Q: Which surface does this minibinder cover on its target, the thiol:disulfide interchange protein DsbD from Gammaproteobacteria?

Target: MGQTQAHLNFTQIKNVDELNSALAEAKGKAVMLDLYADWCVACKEFEKYTFSDPQVQSALKETVLLQANVTANNAQDKALLKQLNVLGLPTILFFNQQGQEQPEQRVTGFMDAAAFSAHLRNRQP

Starting binder: SKKELLKELKRKVKEFKELLKRKGLPPYSEESNMQMKMFMSMEGLSDKDVEEFMRIERKRMRRILRKYLSKEETEEFLDRIFK

This is the structural model for those sequences.
């Protein structure tokens, strides 16, 4: 057992169909989709400094957590990014309890734990 | 049009590189190149066109780097950031 620090458990999705299925299964709960790539420094900073924070984790305890790794930039990755109209990383998307994206609530730059916790408090459920 | 889109893309890329420079960040990093490729793909450029643009950008950077680095050091740097 290394550190006692908890981490967020993201459900991995690979494509548009998996996103839609996950959103349908998540009805009744808010959803956060984290877009990730190995080359994305801010994506790694979120994992190291923000998602590791207990206050952030507490704010997300009722939120369905999805992640898509788009490092390969393959056809499925491109279709997903196109569907979501995502032009770059980092990008974190939020969906309400009805599975509808709230584009105003996207996060497109690094936020430390305090800023991200405040952002989460302002979400529309 | 595709021609107008490419002109606007070139301008935005130049602005992005200047922003990185003002922030003291390396304008020629693996991340900045991958962000540029993602942006071009989403703006409708084919993979072939994106590769050609990146090939041209690599040549431009090689000329700049050879002013400061050996041939071997230059190619090692370019290989790291142009994947």
């Amino acid at each position: 057992m290394g550190q006692t620090q908890a981490h967020l458990n993201f459900t991995q999705i690979k494509n548009v169909d998996e996103l839609n299925s996950a959103l349908a299964e998540a009805k009744g709960k808010a959803v956060m989709l984290d877009l990730y790539a190995d080359w994305c420094v801010a994506c790694k900073e979120f994992e190291k400094y923000t998602f590791s924070d207990p206050q952030v984790q507490s704010a997300l305890k009722e939120t369905v957590l999805l992640q898509a790794n788009v490092t390969a930039n393959n056809a499925q990755d491109k279709a997903l990014l196109k569907q979501l109209n995502v032009l770059g990383l980092p990008t974190i998307l939020f969906f309400n309890q009805q599975g509808q994206e709230q584009p105003e609530q996207r996060v497109t730059g690094f936020m430390d734990a305090a800023a991200f916790s405040a952002h989460l408090r302002n979400r529309q459920p | 049009s595709k021609k107008e889109l490419l002109k606007e893309l070139k301008r935005k890329v130049k602005e992005f590189k200047e922003l990185l420079k003002r922030k003291g960040l390396p304008p020629y990093s693996e991340e900045s190149n991958m962000q540029m490729k993602m942006f071009m793909s989403m703006e409708g450029l084919s993979d072939k066109d994106v590769e050609e643009f990146m090939r041209i950008e690599r040549k431009r950077m090689r000329r700049i780097l050879r002013k400061y680095l050996s041939k071997e050091e230059t190619e090692e740097f370019l290989d790291r950031i142009f994947k």

A: Its second helix lies across target Trp39, Cys40 and Val41 and the loop from Leu87 to Leu89. Nearby, it meets the target helix bearing Lys78, Leu81 and Lys82. All structures and outcomes here are computed, not measured, and real binding may differ.

Q: With that binder as the template, the running best, what does M42Q do?

A: It ranks higher and becomes the template. Binder Met42, in a loop, rests against target Leu81, Lys82 and Leu87. Glutamine keeps Leu81 and forms backbone hydrogen bonds with Lys82, which probably suits this partly polar edge.

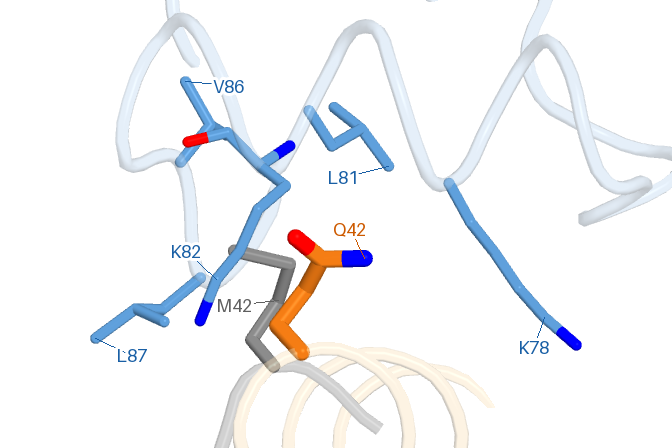
M42Q near target Leu81 and Lys82, with the old side chain gray, the new one orange and target residues blue. Here and below, any dashes link polar atoms that lie close in one sampled model; a bond that most other predictions lack is treated as absent in the text.

Q: What about Q35M in helix 2?

A: It ranks lower. Binder Gln35 touches target Trp39 and hydrogen bonds to the Leu89 backbone. Methionine touches both, plus Gly88, but the added packing apparently cannot repay the lost bond.

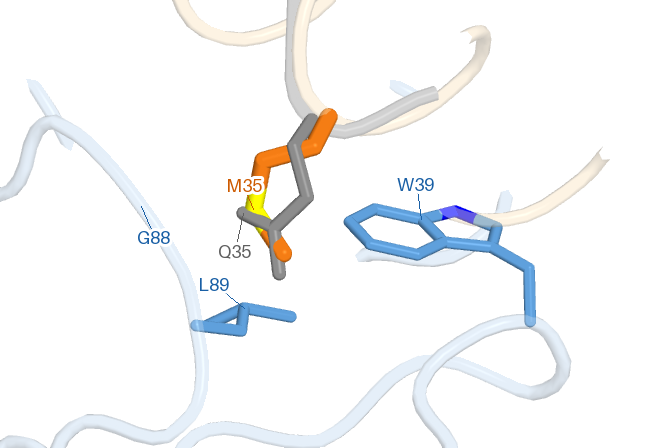
Q35M beside target Trp39, Gly88 and Leu89.

Q: And E8R, S29I and Q42M together?

A: They rank far lower, with no reliable placement on the target. Binder Glu8 and Ser29, in helices 1 and 2, have no lasting target contacts. Q42M undoes the earlier gain, but its share of this drop is unknown.

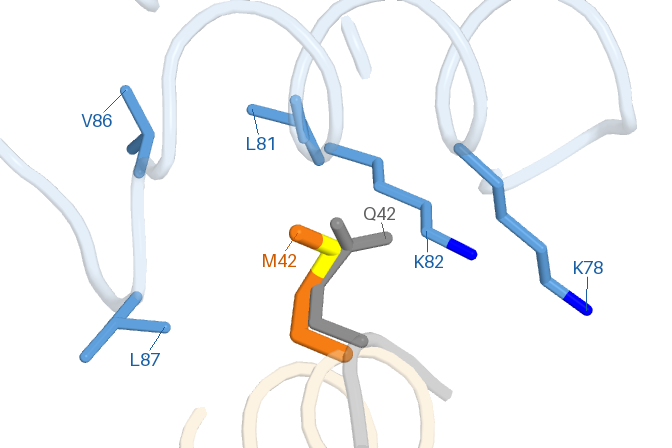
Q42M beside target Leu81, Lys82 and Leu87.

Q: How does the round with N33D, M34A and D47E go?

A: It is far superior by the score, and all three swaps enter the template. In binder helix 2, position 33 stays out of contact, while Ala34 touches target Trp39 as methionine does. In helix 3, Glu47 gives up aspartate's salt bridge to target Lys78.

The binder also shifts. Its Asp49 and Glu52 reach target Leu87, and its Lys59 replaces its Lys23 in bonding to the target Thr108 backbone. Binder Met38 and Gln42 leave target Leu87 and Leu81, respectively. The smaller alanine may permit this reseating, but no swap is tested alone.

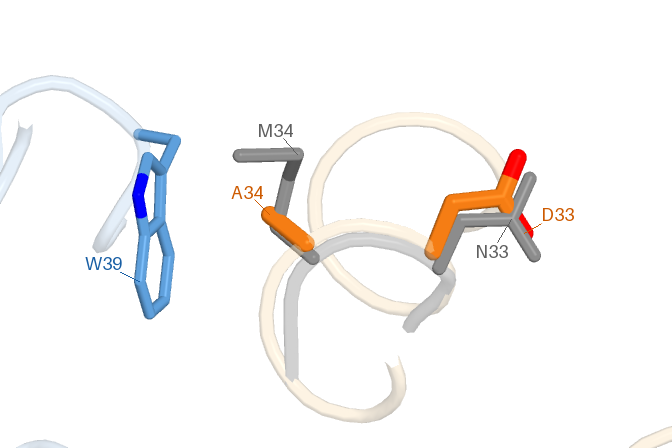
M34A and N33D with target Trp39.

Q: What follows from E31V, F39R and S41D, all in helix 2?

A: The design ranks far lower, and its placement is uncertain. In the template, Glu31 lies against target Trp39, Cys40 and Val41, Phe39 meets target Leu87, and Ser41 hydrogen bonds to target Asn73. Shortening the first and charging the others could disturb all three sites.

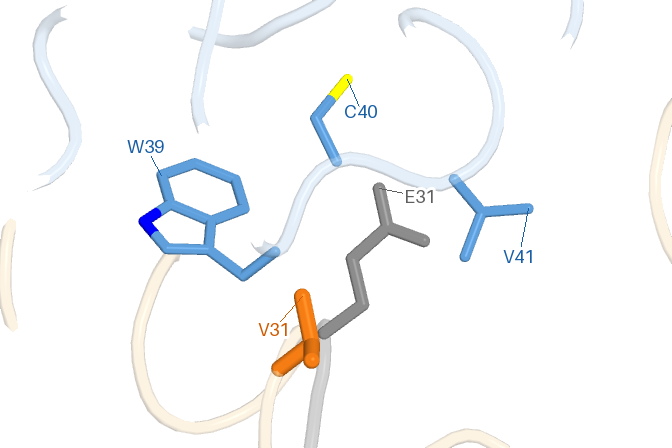
E31V overlaid on the earlier pose, by target Trp39, Cys40 and Val41.

Q: Does I81V change anything?

A: It ranks about level, so the template stays. Neither side chain at this helix 4 position keeps contact with the target.

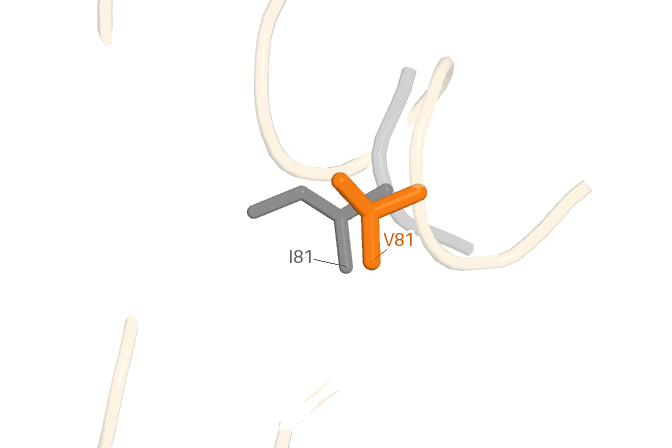
I81V, with no target residue close enough to draw.

Q: What about reversing a charge with D49K?

A: The rank is essentially unchanged, and Asp49 stays in binder helix 3. Lysine keeps the contact with target Leu87 and hydrogen bonds to Asn85, while binder Glu43 gains a salt bridge to target Lys82. Such polar contacts may add little because water competes for them.

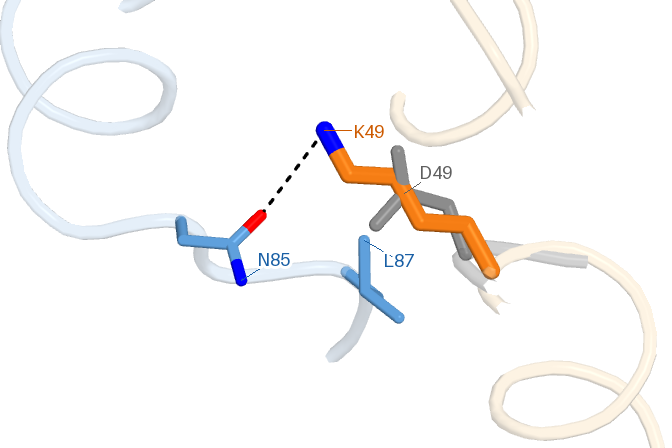
D49K beside target Asn85 and Leu87.

Q: And A34M, Q42M and L45I?

A: That set is far inferior by the score and has no dependable pose. Binder Ala34 sits against target Trp39, while loop residues Gln42 and Leu45 only graze the target's Leu81, Lys82 and Leu87. The restored methionines may not fit the shifted arrangement, though isoleucine could also contribute.

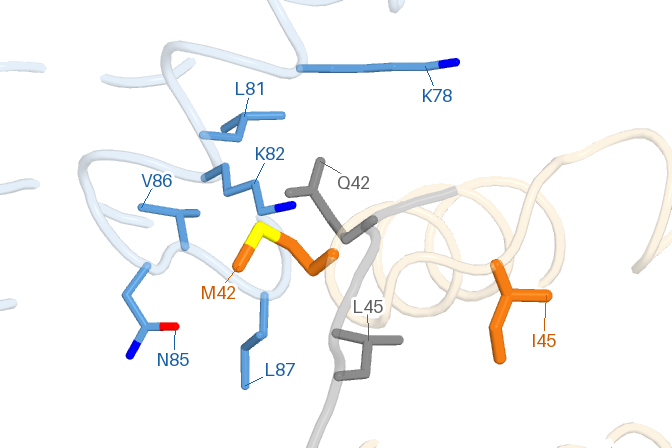
Q42M and L45I near target Leu81, Lys82 and Leu87.

Q: How do F39Y, R60L and R63Y fare?

A: They rank far lower, leaving the pose unresolved. In binder helix 3, Arg60 hydrogen bonds to the target Leu89 backbone, and Arg63 pairs with target Glu45 and leans on Phe110. Losing these arginines may be costly, as may adding a hydroxyl beside target Leu87.

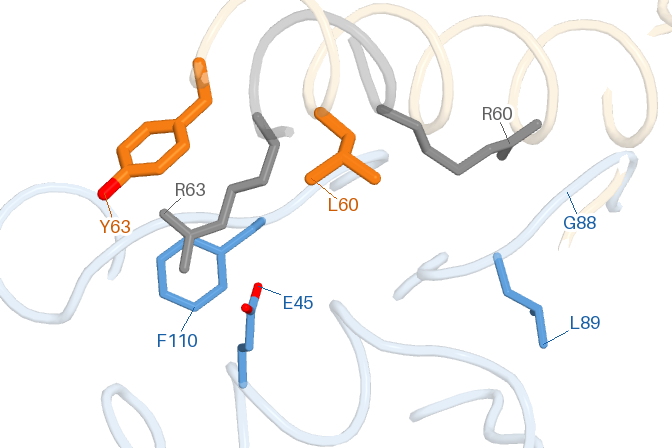
R63Y and R60L overlaid on the earlier pose, near target Glu45, Leu89 and Phe110.

Q: What about A34R, R60V and R63E?

A: This round also ranks far lower, without a trustworthy placement. Arginine might crowd target Trp39, valine cannot make the side-chain bond to target Leu89, and glutamate would face the like charge of target Glu45. Their effects cannot be separated.

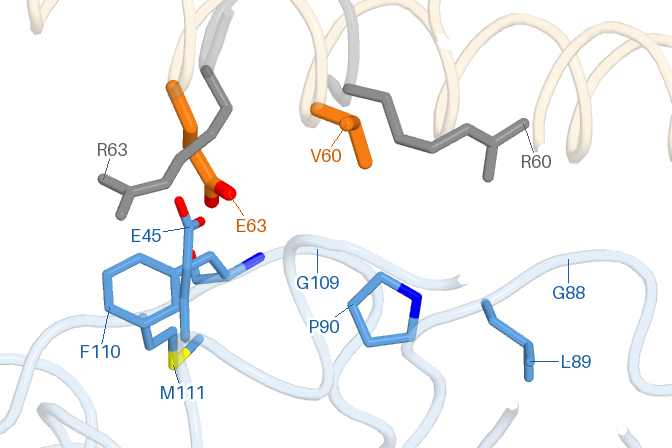
R63E and R60V overlaid on the earlier pose, near target Glu45, Leu89 and Phe110.

Q: What does E31F do alone?

A: It ranks far lower. Binder Glu31 fits against target Trp39, Cys40 and Val41, whereas phenylalanine holds no steady contact. Exposed backbone amides at the start of a helix often welcome a carboxylate, which may explain the preference beside target Val41.

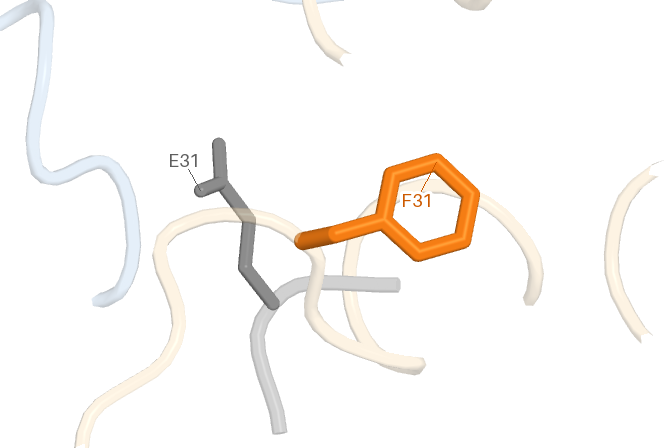
E31F with the old binder overlaid on the new pose and no target residue near enough to draw.

Q: And K17L in helix 1?

A: By the score it is far inferior, and no clear pose emerges. Binder Lys17 has no stable target partner, so the contacts do not explain this.

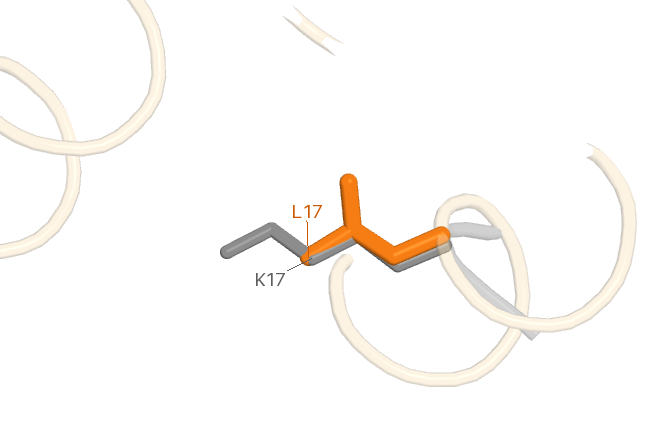
K17L overlaid on the earlier pose, with no target residue in drawing range.

Q: What happens with S41Y, E52L and K67H?

A: The design ranks far lower and cannot be placed reliably. In the template, Ser41 bonds to target Asn73, Glu52 touches target Leu87, and Lys67 in helix 3 forms a salt bridge with target Glu45. Tyrosine's bulk or histidine's shorter, mostly neutral side chain could be responsible, as could the leucine.

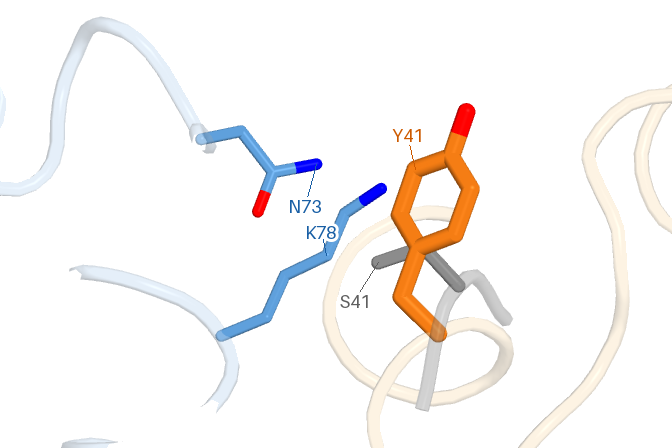
S41Y beside target Asn73 and Lys78.

Q: How about K59F in helix 3?

A: It roughly ties with the template and is not kept. Lysine's hydrogen bonds to target Thr108 give way to a ring resting on target Gly109, apparently an even trade.

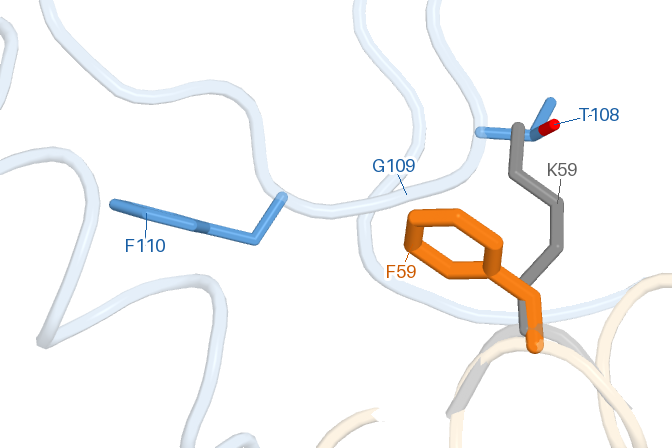
K59F by target Thr108, Gly109 and Phe110.

Q: And R55N, a turn away?

A: That swap ranks far lower. Neither residue steadily touches the target, but binder Lys59 loses its bond to the target Thr108 backbone. Since K59F tolerates that loss, the contacts explain little. Asparagine's weaker helix preference may matter.

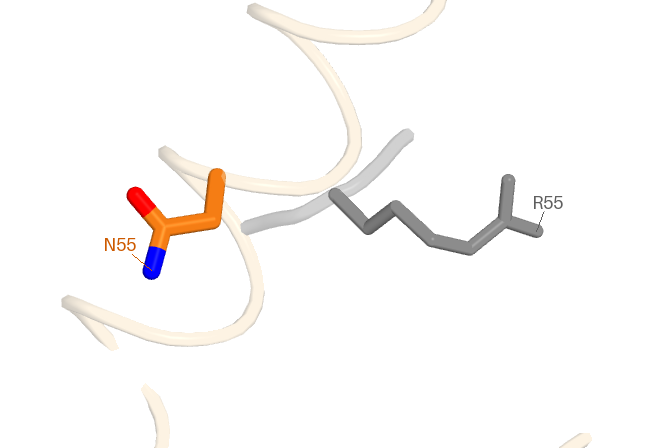
R55N with the old binder overlaid on the new pose and no target residue close enough to show.

Q: What does E43H do in the loop?

A: It ranks far lower, with an uncertain pose. Binder Glu43 only brushes target Lys82, so lost charge attraction is a tentative explanation at best.

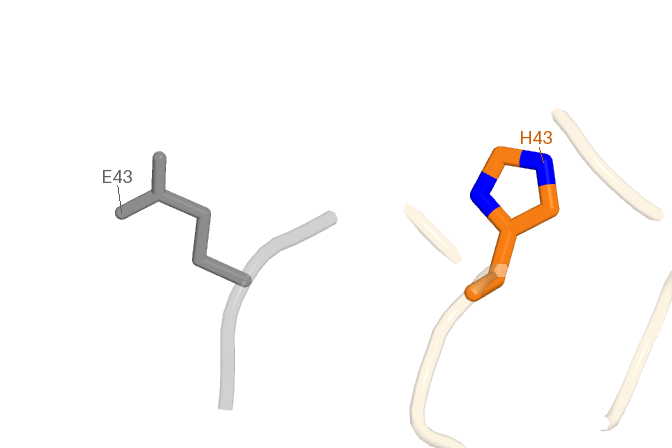
E43H overlaid on the earlier pose, with no target residue in drawing range.

Q: What about P27I in helix 2?

A: It is superior by the score and joins the template. Proline makes no lasting contact, whereas isoleucine and neighboring binder Tyr28 both reach target Val41. Binder Gln42 gains a bond to the target Lys78 backbone, while binder Lys59 and Arg60 lose bonds to the target's Thr108 side chain and Leu89 backbone. Covering the hydrophobic valine plausibly outweighs those losses.

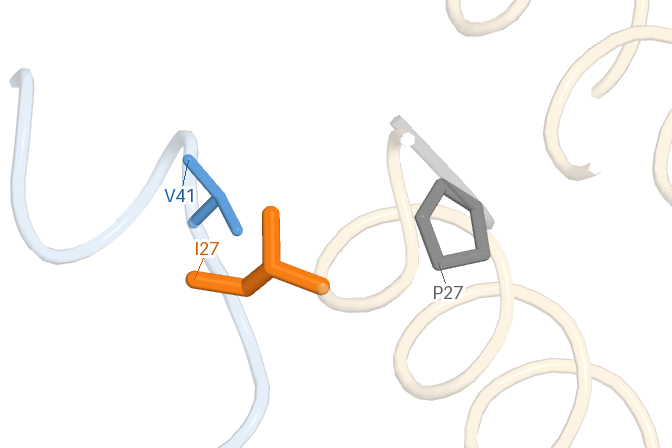
P27I beside target Val41, with the old binder overlaid on the new pose.

Q: How do M38I, Q42M and R63Y compare with that template?

A: They rank lower. In binder helix 2, Met38 spans target Trp39, Leu81, Gly88 and Leu89, but isoleucine reaches only the first two. Binder Met42 gains target Leu87 but lacks the bond to Lys78. Binder Tyr63 keeps target Phe110, adds Ala42 and exchanges the Glu45 salt bridge for a hydrogen bond. Binder Ile27 also leaves target Val41. The new contacts apparently fail to offset the losses.

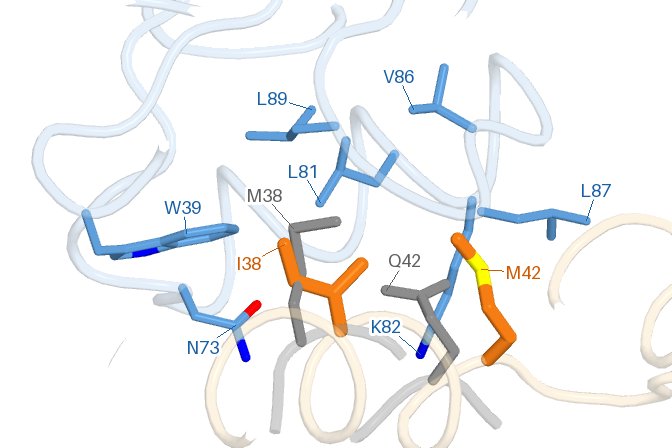
M38I and Q42M among target Trp39, Leu81, Lys82 and Leu87.

Q: And E31W, M38H and G44E?

A: Together they rank far lower, although Glu44 in the binder loop turns glycine's faint touch on target Lys82 into a salt bridge. Binder Trp31 covers target Trp39 through Val41 but lacks glutamate's bond to the Val41 backbone. Binder His38 meets target Trp39 and Asn73, abandoning Leu81, Gly88 and Leu89, and binder Gln42 loses its bond to target Lys78. Any of these losses could contribute.

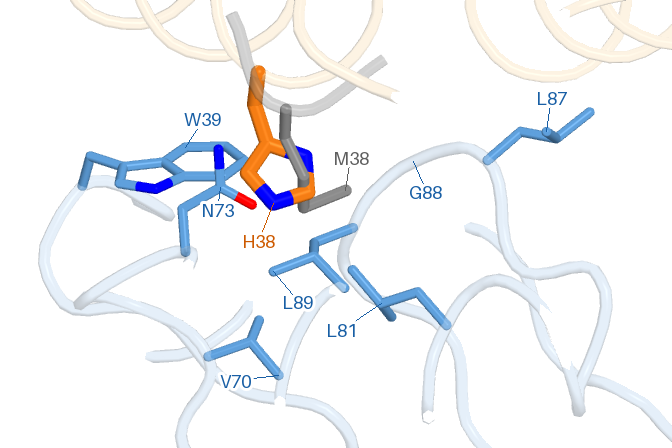
M38H among target Trp39, Asn73, Leu81 and Leu89.

Q: Which design ranks highest overall?

A: The one carrying P27I, N33D, M34A, M42Q and D47E. It ranks far higher than the start, with a confidently predicted interface.

Final binder: SKKELLKELKRKVKEFKELLKRKGLPIYSEESDAQMKMFMSQEGLSEKDVEEFMRIERKRMRRILRKYLSKEETEEFLDRIFK

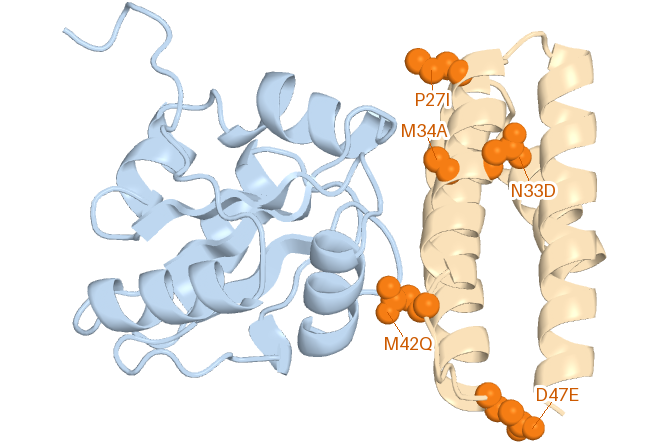
The final complex, with the target pale blue, the binder pale orange and side chains that differ from the start as orange spheres.

Q: What does this target want from a binder?

A: The predictions favor hydrophobic cover: binder Ile27 and Tyr28 over target Val41, a small Ala34 against target Trp39, a flexible Met38 reaching target Leu81 and Leu89, and binder Phe39 and Phe53 on target Leu87.

Around that, they favor polar side chains that bond to the target's backbone, with binder Glu31, Gln35 and Gln42 meeting Val41, Leu89 and Lys78, respectively. Binder Ser41 bonds to target Asn73, and positive Arg63 and Lys67 pair with target Glu45. The evidence for binder positions 34, 38, 39, 41, 63 and 67 comes only from combined swaps.

They disfavor aromatic rings at binder position 31 and methionine at 35 or 42. They also advise care with binder Lys17, Glu43 and Arg55, where single swaps rank far lower despite little or no contact with the target.